# Reading an antibody interface with an excinuclease subunit

Target, a putative bacterial excinuclease ABC, C subunit: MPRRCATRNDLMKPGYVYIMTNKNNTTLYVGVTSDLERRVKEHKSKKDPKSFTARYNLNKLVYHEAHQMIGDAIAREKQLKAGNRAKKMALIESINPEWQDLIIGDE

Starting antibody Fv: VH: QVQLVQSGAEVKKPGSSVKVSCKASGGTSINPLMHWVRQAPGQGLEWIGRINLNSGRTNYNQKFKGRATITADKSTSTAYMELSSLRSEDTAVYYCARIDLNRGGALAYWGQGTLVTVSS VL: QIQLTQSPSSLSASVGDRVTITCSASSSIYAVYWYQQKPGKAPKAWIYYNKMLQSGVPSRFSGSGSGTDYTLTISSLQPEDFATYYCQQTTKYSSTFGGGTKVEIK

This is the structural model for those sequences.
């Protein structure tokens, strides 16, 4: 009973699209996740040393946006990945003109 | 939750200056930028400038460059906007506002507004 | 500096009407943001990145556009939708608001 309801709750979970980069802002990685804080920590700790972000030292979070539904976030991530670098840079700079590592977290 | 609390209303004479404060509290996923926006009675929104509360770097609307000075005190989480050489057309409600990074650059948090009246 | 021109500056409409507001940029931009403002209140973020509804915004609101031309549409106007709507764009160095569109009851 309560357990197929968890499936509906999973579909209603927020999703986050984010962009990681290296120190010099030369390589951009677009990702999507249901848990932004945990995922960013995984990238920074190089939890998967064979991942693109670990291999290219993409340790700086420069952009993120939330979506009410994870499916919308996934679609958005694909849209951003298909776009050119100039479009991604304009998006980043609209909220983070200094390309600072954005602080995520709680209280 | 994020809250922005501004200083109270002011009445000023032409040629003087005003300094409006905005104290931020709550929230951890907000952007470090604090924006200042004004609205004259019956008029639209006008961006004045912004400050990065972490770096202190500012950007100004060219219209206000030379008259507006935006500063911050990181220890008290307070930003300030000072407008000098006041004129009657500077009569407006002055808002501070911040981006919620989870809302992609929209100004999601607004102070209550500070009415500044410039009259001769 | 990029100018945003909203039209109309005001309109009168009845409950149930379809309302379309435009925002035109003086040069090509990537995104606009929309705000709703009621008298005596600060603006509320309404739509981000052209078409993404903020949390709590009813699905009768939609946004679209690219390049220089952007729209906000209300498919069936409700009493709580009478307000002034502003578009905004932001660059690395500055931000600009449109002049606003006041939606009034007919």
């Amino acid at each position: 009973m309560p357990r197929r309801c968890a499936t509906r709750n999973d579909l209603m979970k927020p999703g986050y699209v984010y962009i990681m980069t290296n120190k010099n802002n030369t390589t951009l990685y677009v990702g999507v996740t249901s848990d932004l804080e945990r995922r960013v920590k995984e990238h920074k700790s190089k939890k998967d040393p064979k991942s693109f972000t670990a291999r290219y030292n993409l340790n700086k979070l420069v952009y993120h946006e939330a979506h009410q539904m994870i499916g919308d976030a996934i679609a958005r991530e694909k849209q951003l990945k298909a776009g050119n670098r100039a479009k991604k840079m304009a998006l980043i700079e609209s909220i983070n003109p200094e390309w600072q590592d954005l602080i995520i977290g709680d209280e | 939750q994020v809250q922005l609390v501004q200083s109270g209303a002011e009445v000023k004479k032409p040629g003087s200056s005003v300094k409006v404060s905005c104290k931020a509290s709550g929230g951890t996923s907000i952007n470090p930028l604090m924006h200042w926006v004004r609205q004259a009675p019956g008029q639209g929104l006008e961006w004045i400038g912004r400050i990065n509360l972490n770096s202190g770097r500012t950007n100004y609307n060219q219209k206000f460059k030379g008259r507006a000075t935006i500063t911050a005190d990181k220890s008290t989480s307070t930003a300030y906007m000072e407008l000098s050489s006041l004129r009657s057309e500077d009569t407006a409600v002055y808002y501070c506002a911040r981006i919620d990074l989870n809302r992609g650059g929209a100004l999601a948090y607004w102070g209550q507004g500070t009415l500044v009246t410039v009259s001769s | 500096q990029i100018q945003l021109t909203q039209s109309p500056s005001s309109l009168s409409a009845s409950v149930g009407d379809r309302v379309t507001i435009t925002c035109s940029a003086s040069s090509s931009i990537y995104a606009v943001y929309w705000y709703q403002q009621k008298p005596g209140k600060a603006p509320k973020a309404w739509i981000y990145y052209n078409k993404m509804l903020q949390s709590g915004v009813p699905s009768r609101f939609s946004g679209s556009g690219s390049g220089t031309d952007y729209t906000l549409t209300i498919s069936s106007l409700q009493p709580e939708d009478f307000a002034t709507y502003y578009c905004q764009q932001t660059t690395k160095y500055s931000s600009t608001f449109g002049g606003g569109t006041k939606v009034e009851i007919k």

The site has three parts. A target loop carrying Pro97, Glu98 and Gln100 meets mainly CDR-H1 and CDR-H2. A strand from Tyr63 to Ala66 meets CDR-H3 and CDR-L2, and a helical stretch from Ala86 to Ile95 lies against both antibody chains.

Binder residues are marked heavy or light and numbered sequentially along each chain. Each step modifies the parent, meaning the best design so far. All structures and binding outcomes here are computational estimates, and none has been measured.

## The loop and the strand

Q: In step 1, which way does predicted binding move with heavy N52K + light T90S?

A: Sharply downward. In the parent, heavy Asn52 hydrogen-bonds to target Glu98 and Gln100, and light Thr90 rests on target Ser94. The variant cannot be placed reliably on the target. A long lysine may be unable to reproduce the short amide's bonds, but the two substitutions cannot be judged separately.

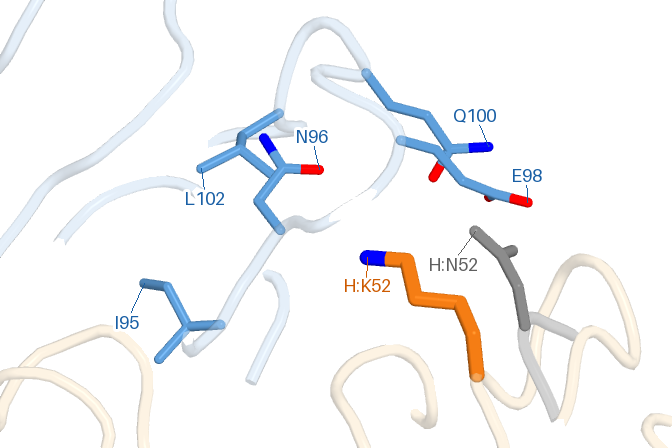
Heavy N52K near target Glu98 and Gln100, with the old side chain gray, the new one orange and target residues blue. These views use one predicted model apiece and draw its polar contacts as dashes; only those that persist from model to model count as bonds in the text.

Q: For step 2, give a verdict on light Y49R: is modelled binding tighter, looser or the same?

A: About the same, so the parent stays. Light Tyr49 hydrogen-bonds to target Tyr63 and lies against Tyr63, Glu65 and Leu91. Arginine keeps the bond and forms a salt bridge with Glu65, a gain perhaps cancelled by lost packing and the nearby positive charge of target Arg76.

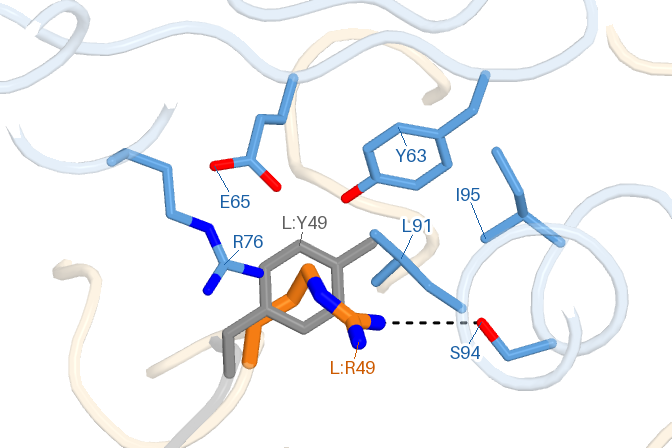
Light Y49R with target Tyr63, Glu65, Arg76 and Leu91.

## Along the helix and the strand

Q: Step 3 makes light A31I. True or false: variant and parent are predicted to bind about equally?

A: False; the variant is predicted to bind better and becomes the parent. Light Ala31 has no consistent contact, whereas isoleucine reaches target Ala90 and Leu91. The larger nonpolar side chain probably buries helix surface that a methyl group cannot cover.

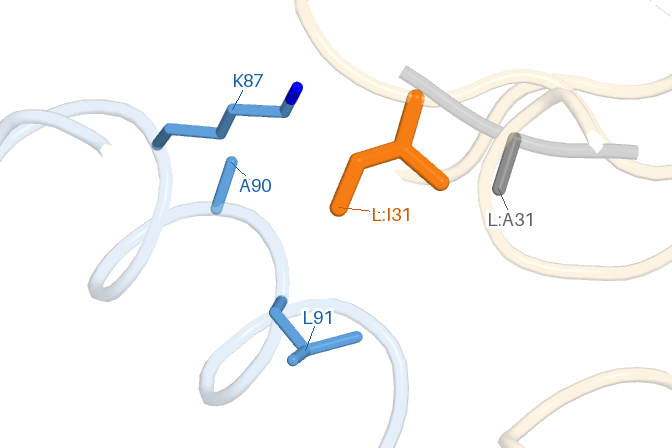
Light A31I beside target Lys87, Ala90 and Leu91.

Q: Where does light M52N take predicted binding in step 4?

A: Nowhere much, and the parent stands. Light Met52 only grazes target His67. Asparagine hydrogen-bonds to target Gln79, but heavy Asn102 loses its bond to target His64, so the changes may balance.

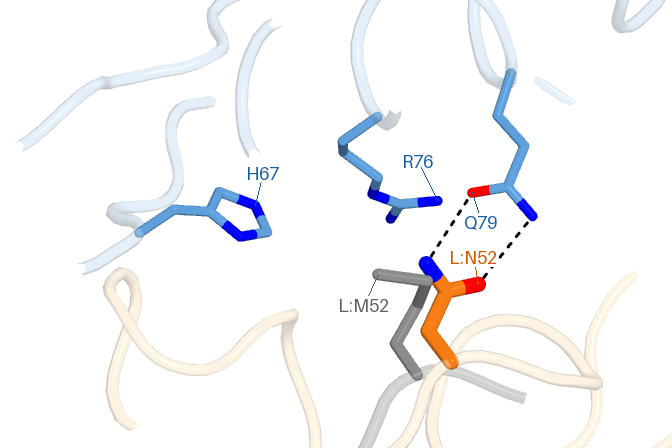
Light M52N with target His67, Arg76 and Gln79.

Q: Step 5 pairs heavy N102Y + light N50R. Is computed binding tighter, looser or the same?

A: About the same, and neither is kept. Heavy Tyr102 preserves the backbone-to-backbone bond with target Ala66, which needs no particular side chain. It loses asparagine's bond to target His64 and leans on Tyr16. Light position 50 makes no lasting contact either way.

Nearby, heavy Leu101 gains a backbone bond to target His64 but leaves Ile95, light Tyr48 bonds to the target Ala66 backbone, and light Met52 settles on target His67. The rearrangement seems to be an even trade.

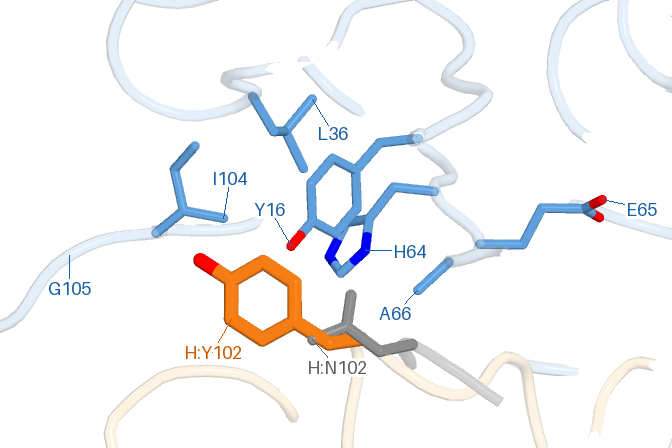
Heavy N102Y among target Tyr16, His64 and Ala66.

Q: Step 6 makes light Y30R. Is it true that predicted binding stays about level?

A: No; it is predicted to worsen. Light Tyr30 covers target Ala86, Lys87 and Ala90. With arginine, the antibody sits differently, and the new side chain merely brushes target Ser94, Ile95 and Pro97. The broad ring may help seat the antibody on the helix.

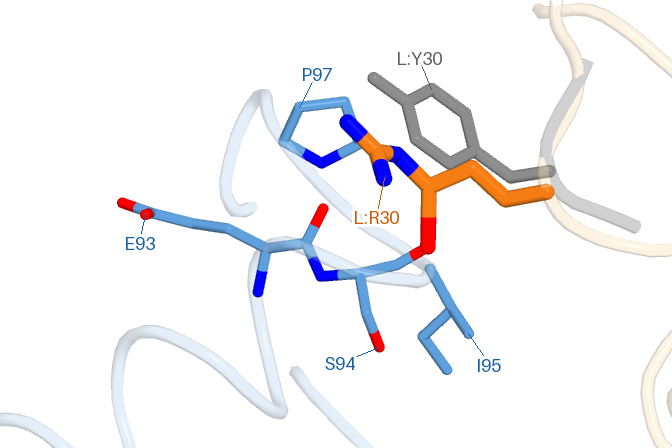
Light Y30R near target Ser94, Ile95 and Pro97, with the old binder laid onto the new pose.

Q: In step 7, which direction does modelled binding take with heavy G105D?

A: Steeply downward. Heavy Gly105 just reaches target Ile95, and the aspartate variant yields no trustworthy pose. Placing a charge so close to the helix, where it may lose its surrounding water, is a plausible cost.

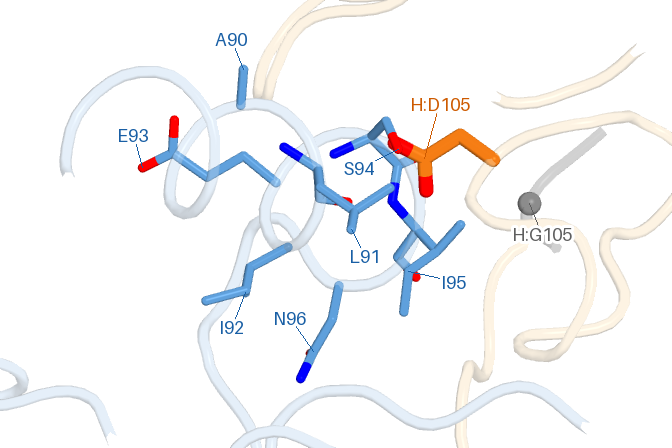
Heavy G105D near target Ser94 and Ile95, with the variant laid onto the earlier design's pose.

## Around target Pro97

Q: What is your verdict on step 8, heavy L33Y + light I31A: tighter, looser or unchanged in the prediction?

A: Roughly unchanged, so the parent remains. Heavy Leu33 rests on target Pro97. Tyrosine keeps that contact and adds packing on target Asn96 and hydrogen bonds to Glu98, including its backbone. Light Ala31 gives up target Ala90 and Leu91. Given step 3, the tyrosine may be offsetting that loss, though it is not tested alone.

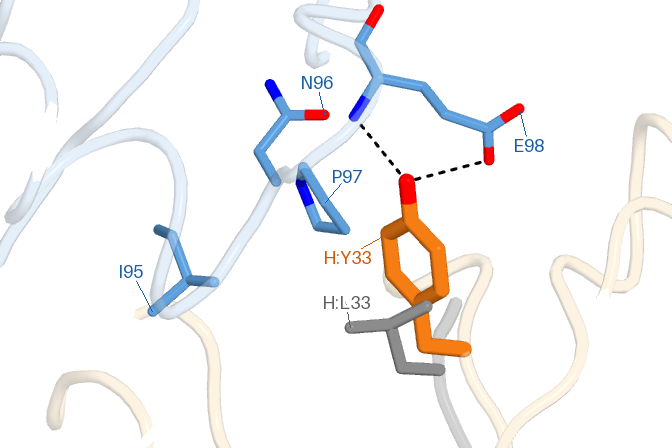
Heavy L33Y with target Asn96, Pro97 and Glu98.

Q: True or false for step 9: light K92W is expected to bind about as well as the parent?

A: False; it is expected to bind far worse. Both side chains lie against target Glu93, so the contacts do not explain the drop. Losing a positive charge beside that acid, or adding a rigid bulky ring, could contribute.

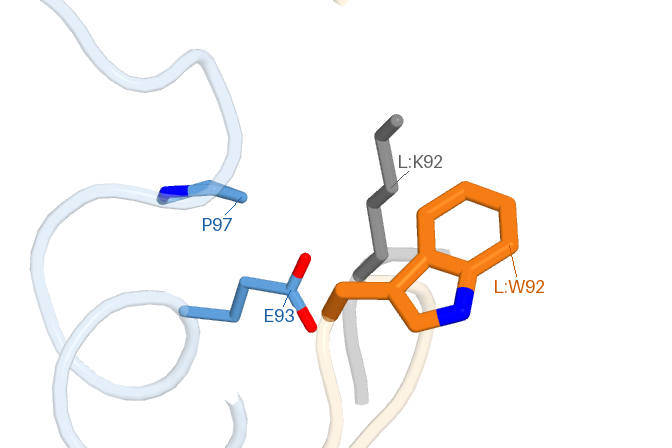
Light K92W beside target Glu93 and Pro97.

## Between target His64 and Ile95

Q: Which way does computed binding go in step 10, with heavy L101I?

A: It stays about flat, and leucine is retained. Both isomers touch target His64, Ile95 and Leu102, suggesting that the position of the branch matters little here.

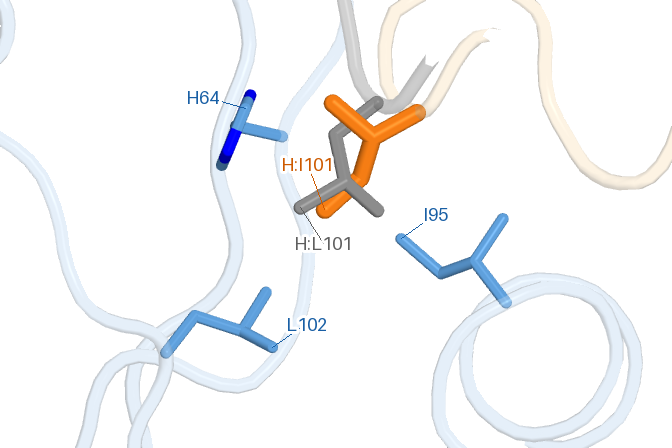
Heavy L101I with target His64, Ile95 and Leu102.

Q: Step 11 makes heavy L101N. Is predicted binding tighter, looser or the same?

A: Tighter, and this becomes the parent. Asparagine keeps the contact with target His64 while giving up Ile95 and Leu102. A small polar group may suit the histidine's surroundings, but the contacts alone do not account for the gain.

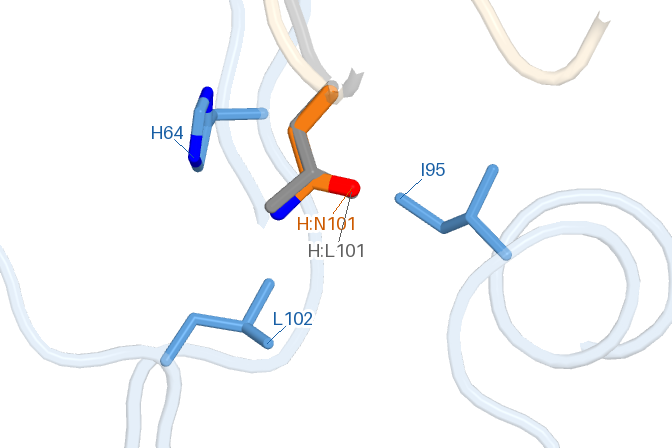
Heavy L101N with target His64, Ile95 and Leu102.

## The helix and its neighbours

Q: In step 12, light Y30K leaves modelled binding about equal to the parent's. True or false?

A: False; modelled binding is worse. Light Tyr30 spans target Ala86, Lys87 and Ala90, whereas lysine holds only Ala90 and the pose shifts. As with arginine, a flexible positive side chain seems a poor replacement for the ring, perhaps partly because target Lys87 is also positive.

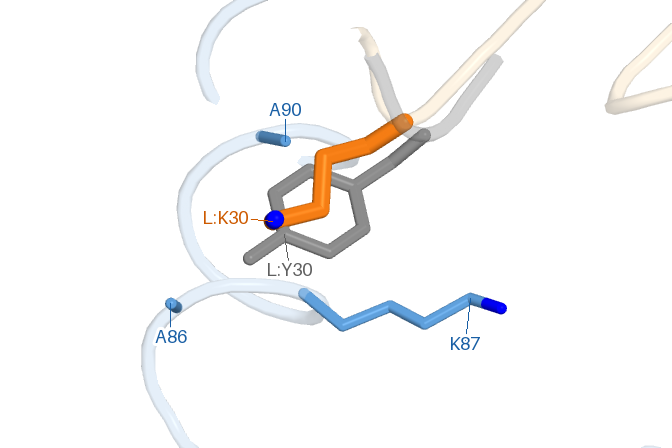
Light Y30K beside target Ala86, Lys87 and Ala90.

Q: Where does predicted binding move with light Y33T in step 13?

A: Essentially nowhere, and the parent stays. Light Tyr33's hydrogen bond to target Ser94 disappears, and threonine finds no regular partner. Light Tyr49 gains a bond to target Glu65, so the lost bond may be either dispensable or compensated.

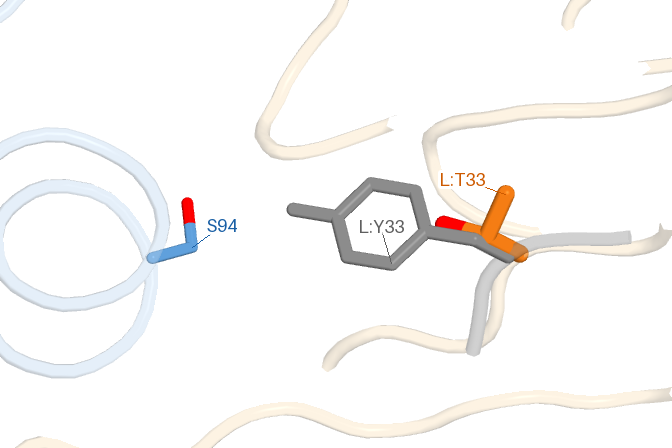
Light Y33T near target Ser94.

Q: Judge heavy L33W in step 14: is computed binding tighter, looser or the same?

A: Much looser. Heavy Leu33 sits on target Pro97, while tryptophan leaves the complex without a dependable pose. Since tyrosine is accommodated in step 8, the trouble may be the size and shape of the double ring.

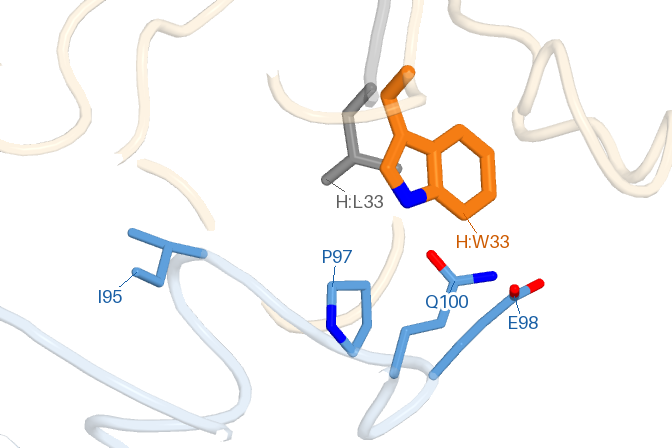
Heavy L33W near target Ile95, Pro97 and Glu98.

Q: Step 15 combines light Y33N + Y49M. True or false: predicted binding roughly matches the parent's?

A: False; it is predicted to improve, and both substitutions carry forward. Light Asn33 loses the tyrosine's bond to target Ser94 and has no stable contact. Light Met49 trades a bond to target Tyr63 and close packing for glancing contacts with Tyr63, Glu65, Arg76 and Leu91. The pose shifts, and heavy Asn102 gains a bond to the target Ala66 backbone. Removing the rings may let the antibody settle differently, though this step cannot divide the credit.

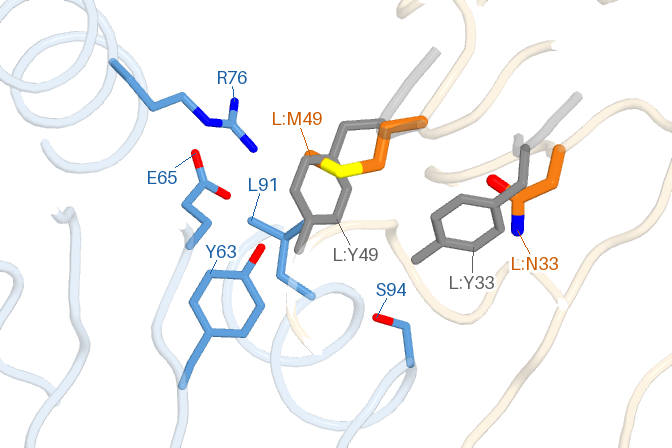
Light Y33N + Y49M with target Tyr63, Glu65, Leu91 and Ser94.

Q: In step 16, which direction does modelled binding take with heavy N101F + G105N?

A: It holds about level, and the pair is set aside. Heavy Phe101 adds target Ile95 and Leu102 to the His64 contact. Heavy Asn105 bonds to target Ser94, which glycine only skims. Light Ile31 and Met49 gain packing on target Ala90 and Leu91 respectively, but heavy Asn102 loses its new bond to target Ala66. Extra contacts need not improve a prediction.

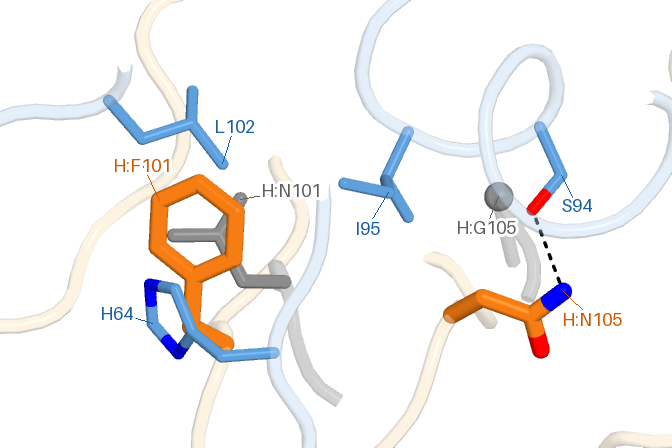
Heavy N101F + G105N with target His64, Ser94, Ile95 and Leu102.

## At target Glu98 and Tyr63

Q: Step 17 makes heavy R57K. Is expected binding tighter, looser or the same?

A: About the same, so arginine stays. Lysine still lies against target Glu98 but lacks arginine's salt bridge, suggesting that this bridge adds little.

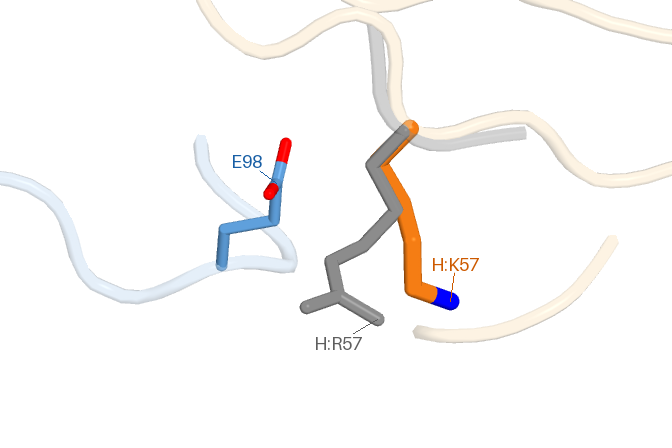
Heavy R57K beside target Glu98.

Q: True or false for step 18: light M49Y and the parent are predicted to bind about equally?

A: False; the variant is predicted to bind worse. Tyrosine recovers its bond to target Tyr63 and its packing on Tyr63, Glu65 and Leu91, while light Ile31 gains target Ala90. These contacts do not explain the loss, but the reversal shows that methionine is favored when light Asn33 is present.

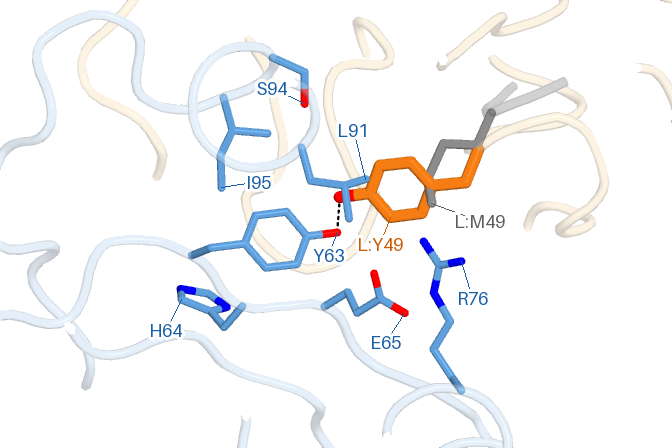
Light M49Y with target Tyr63, Glu65 and Leu91.

## The whole interface

The best design comes from step 15 and carries heavy L101N and light A31I + Y33N + Y49M. It is predicted to bind far better than the start, with a confidently modelled interface.

Final sequences: VH: QVQLVQSGAEVKKPGSSVKVSCKASGGTSINPLMHWVRQAPGQGLEWIGRINLNSGRTNYNQKFKGRATITADKSTSTAYMELSSLRSEDTAVYYCARIDNNRGGALAYWGQGTLVTVSS VL: QIQLTQSPSSLSASVGDRVTITCSASSSIYIVNWYQQKPGKAPKAWIYMNKMLQSGVPSRFSGSGSGTDYTLTISSLQPEDFATYYCQQTTKYSSTFGGGTKVEIK

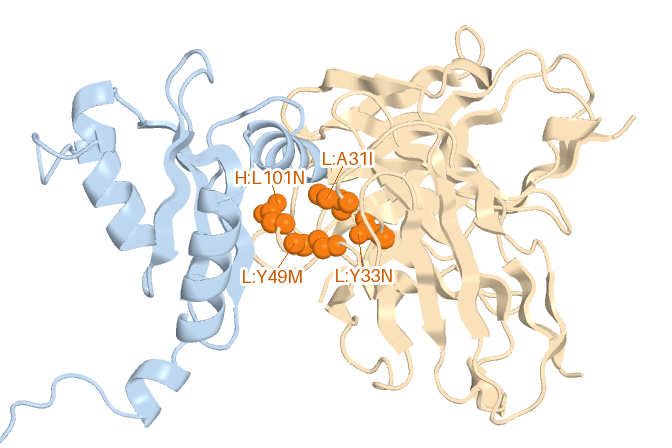
The final complex, with the target pale blue, the binder pale orange and side chains that differ from the start as orange spheres.

At the target loop, the predictions favor keeping heavy Asn52 and Ser55 as hydrogen-bond partners for Glu98, with arginine or lysine at heavy 57. Heavy Leu33 and Arg50 cover target Pro97.

Along the helix, they favor tyrosine at light 30, nonpolar isoleucine at light 31 and lysine at light 92, while heavy Asn31 and Ile99 hold target Ile95. Toward the strand, they favor a small amide at heavy 101, a backbone bond from heavy 102 to target Ala66, and flexible methionine at light 49 alongside light Asn33.

The predictions argue against positive side chains at light 30, tryptophan at heavy 33 or light 92, aspartate at heavy 105, and the pair heavy N52K + light T90S.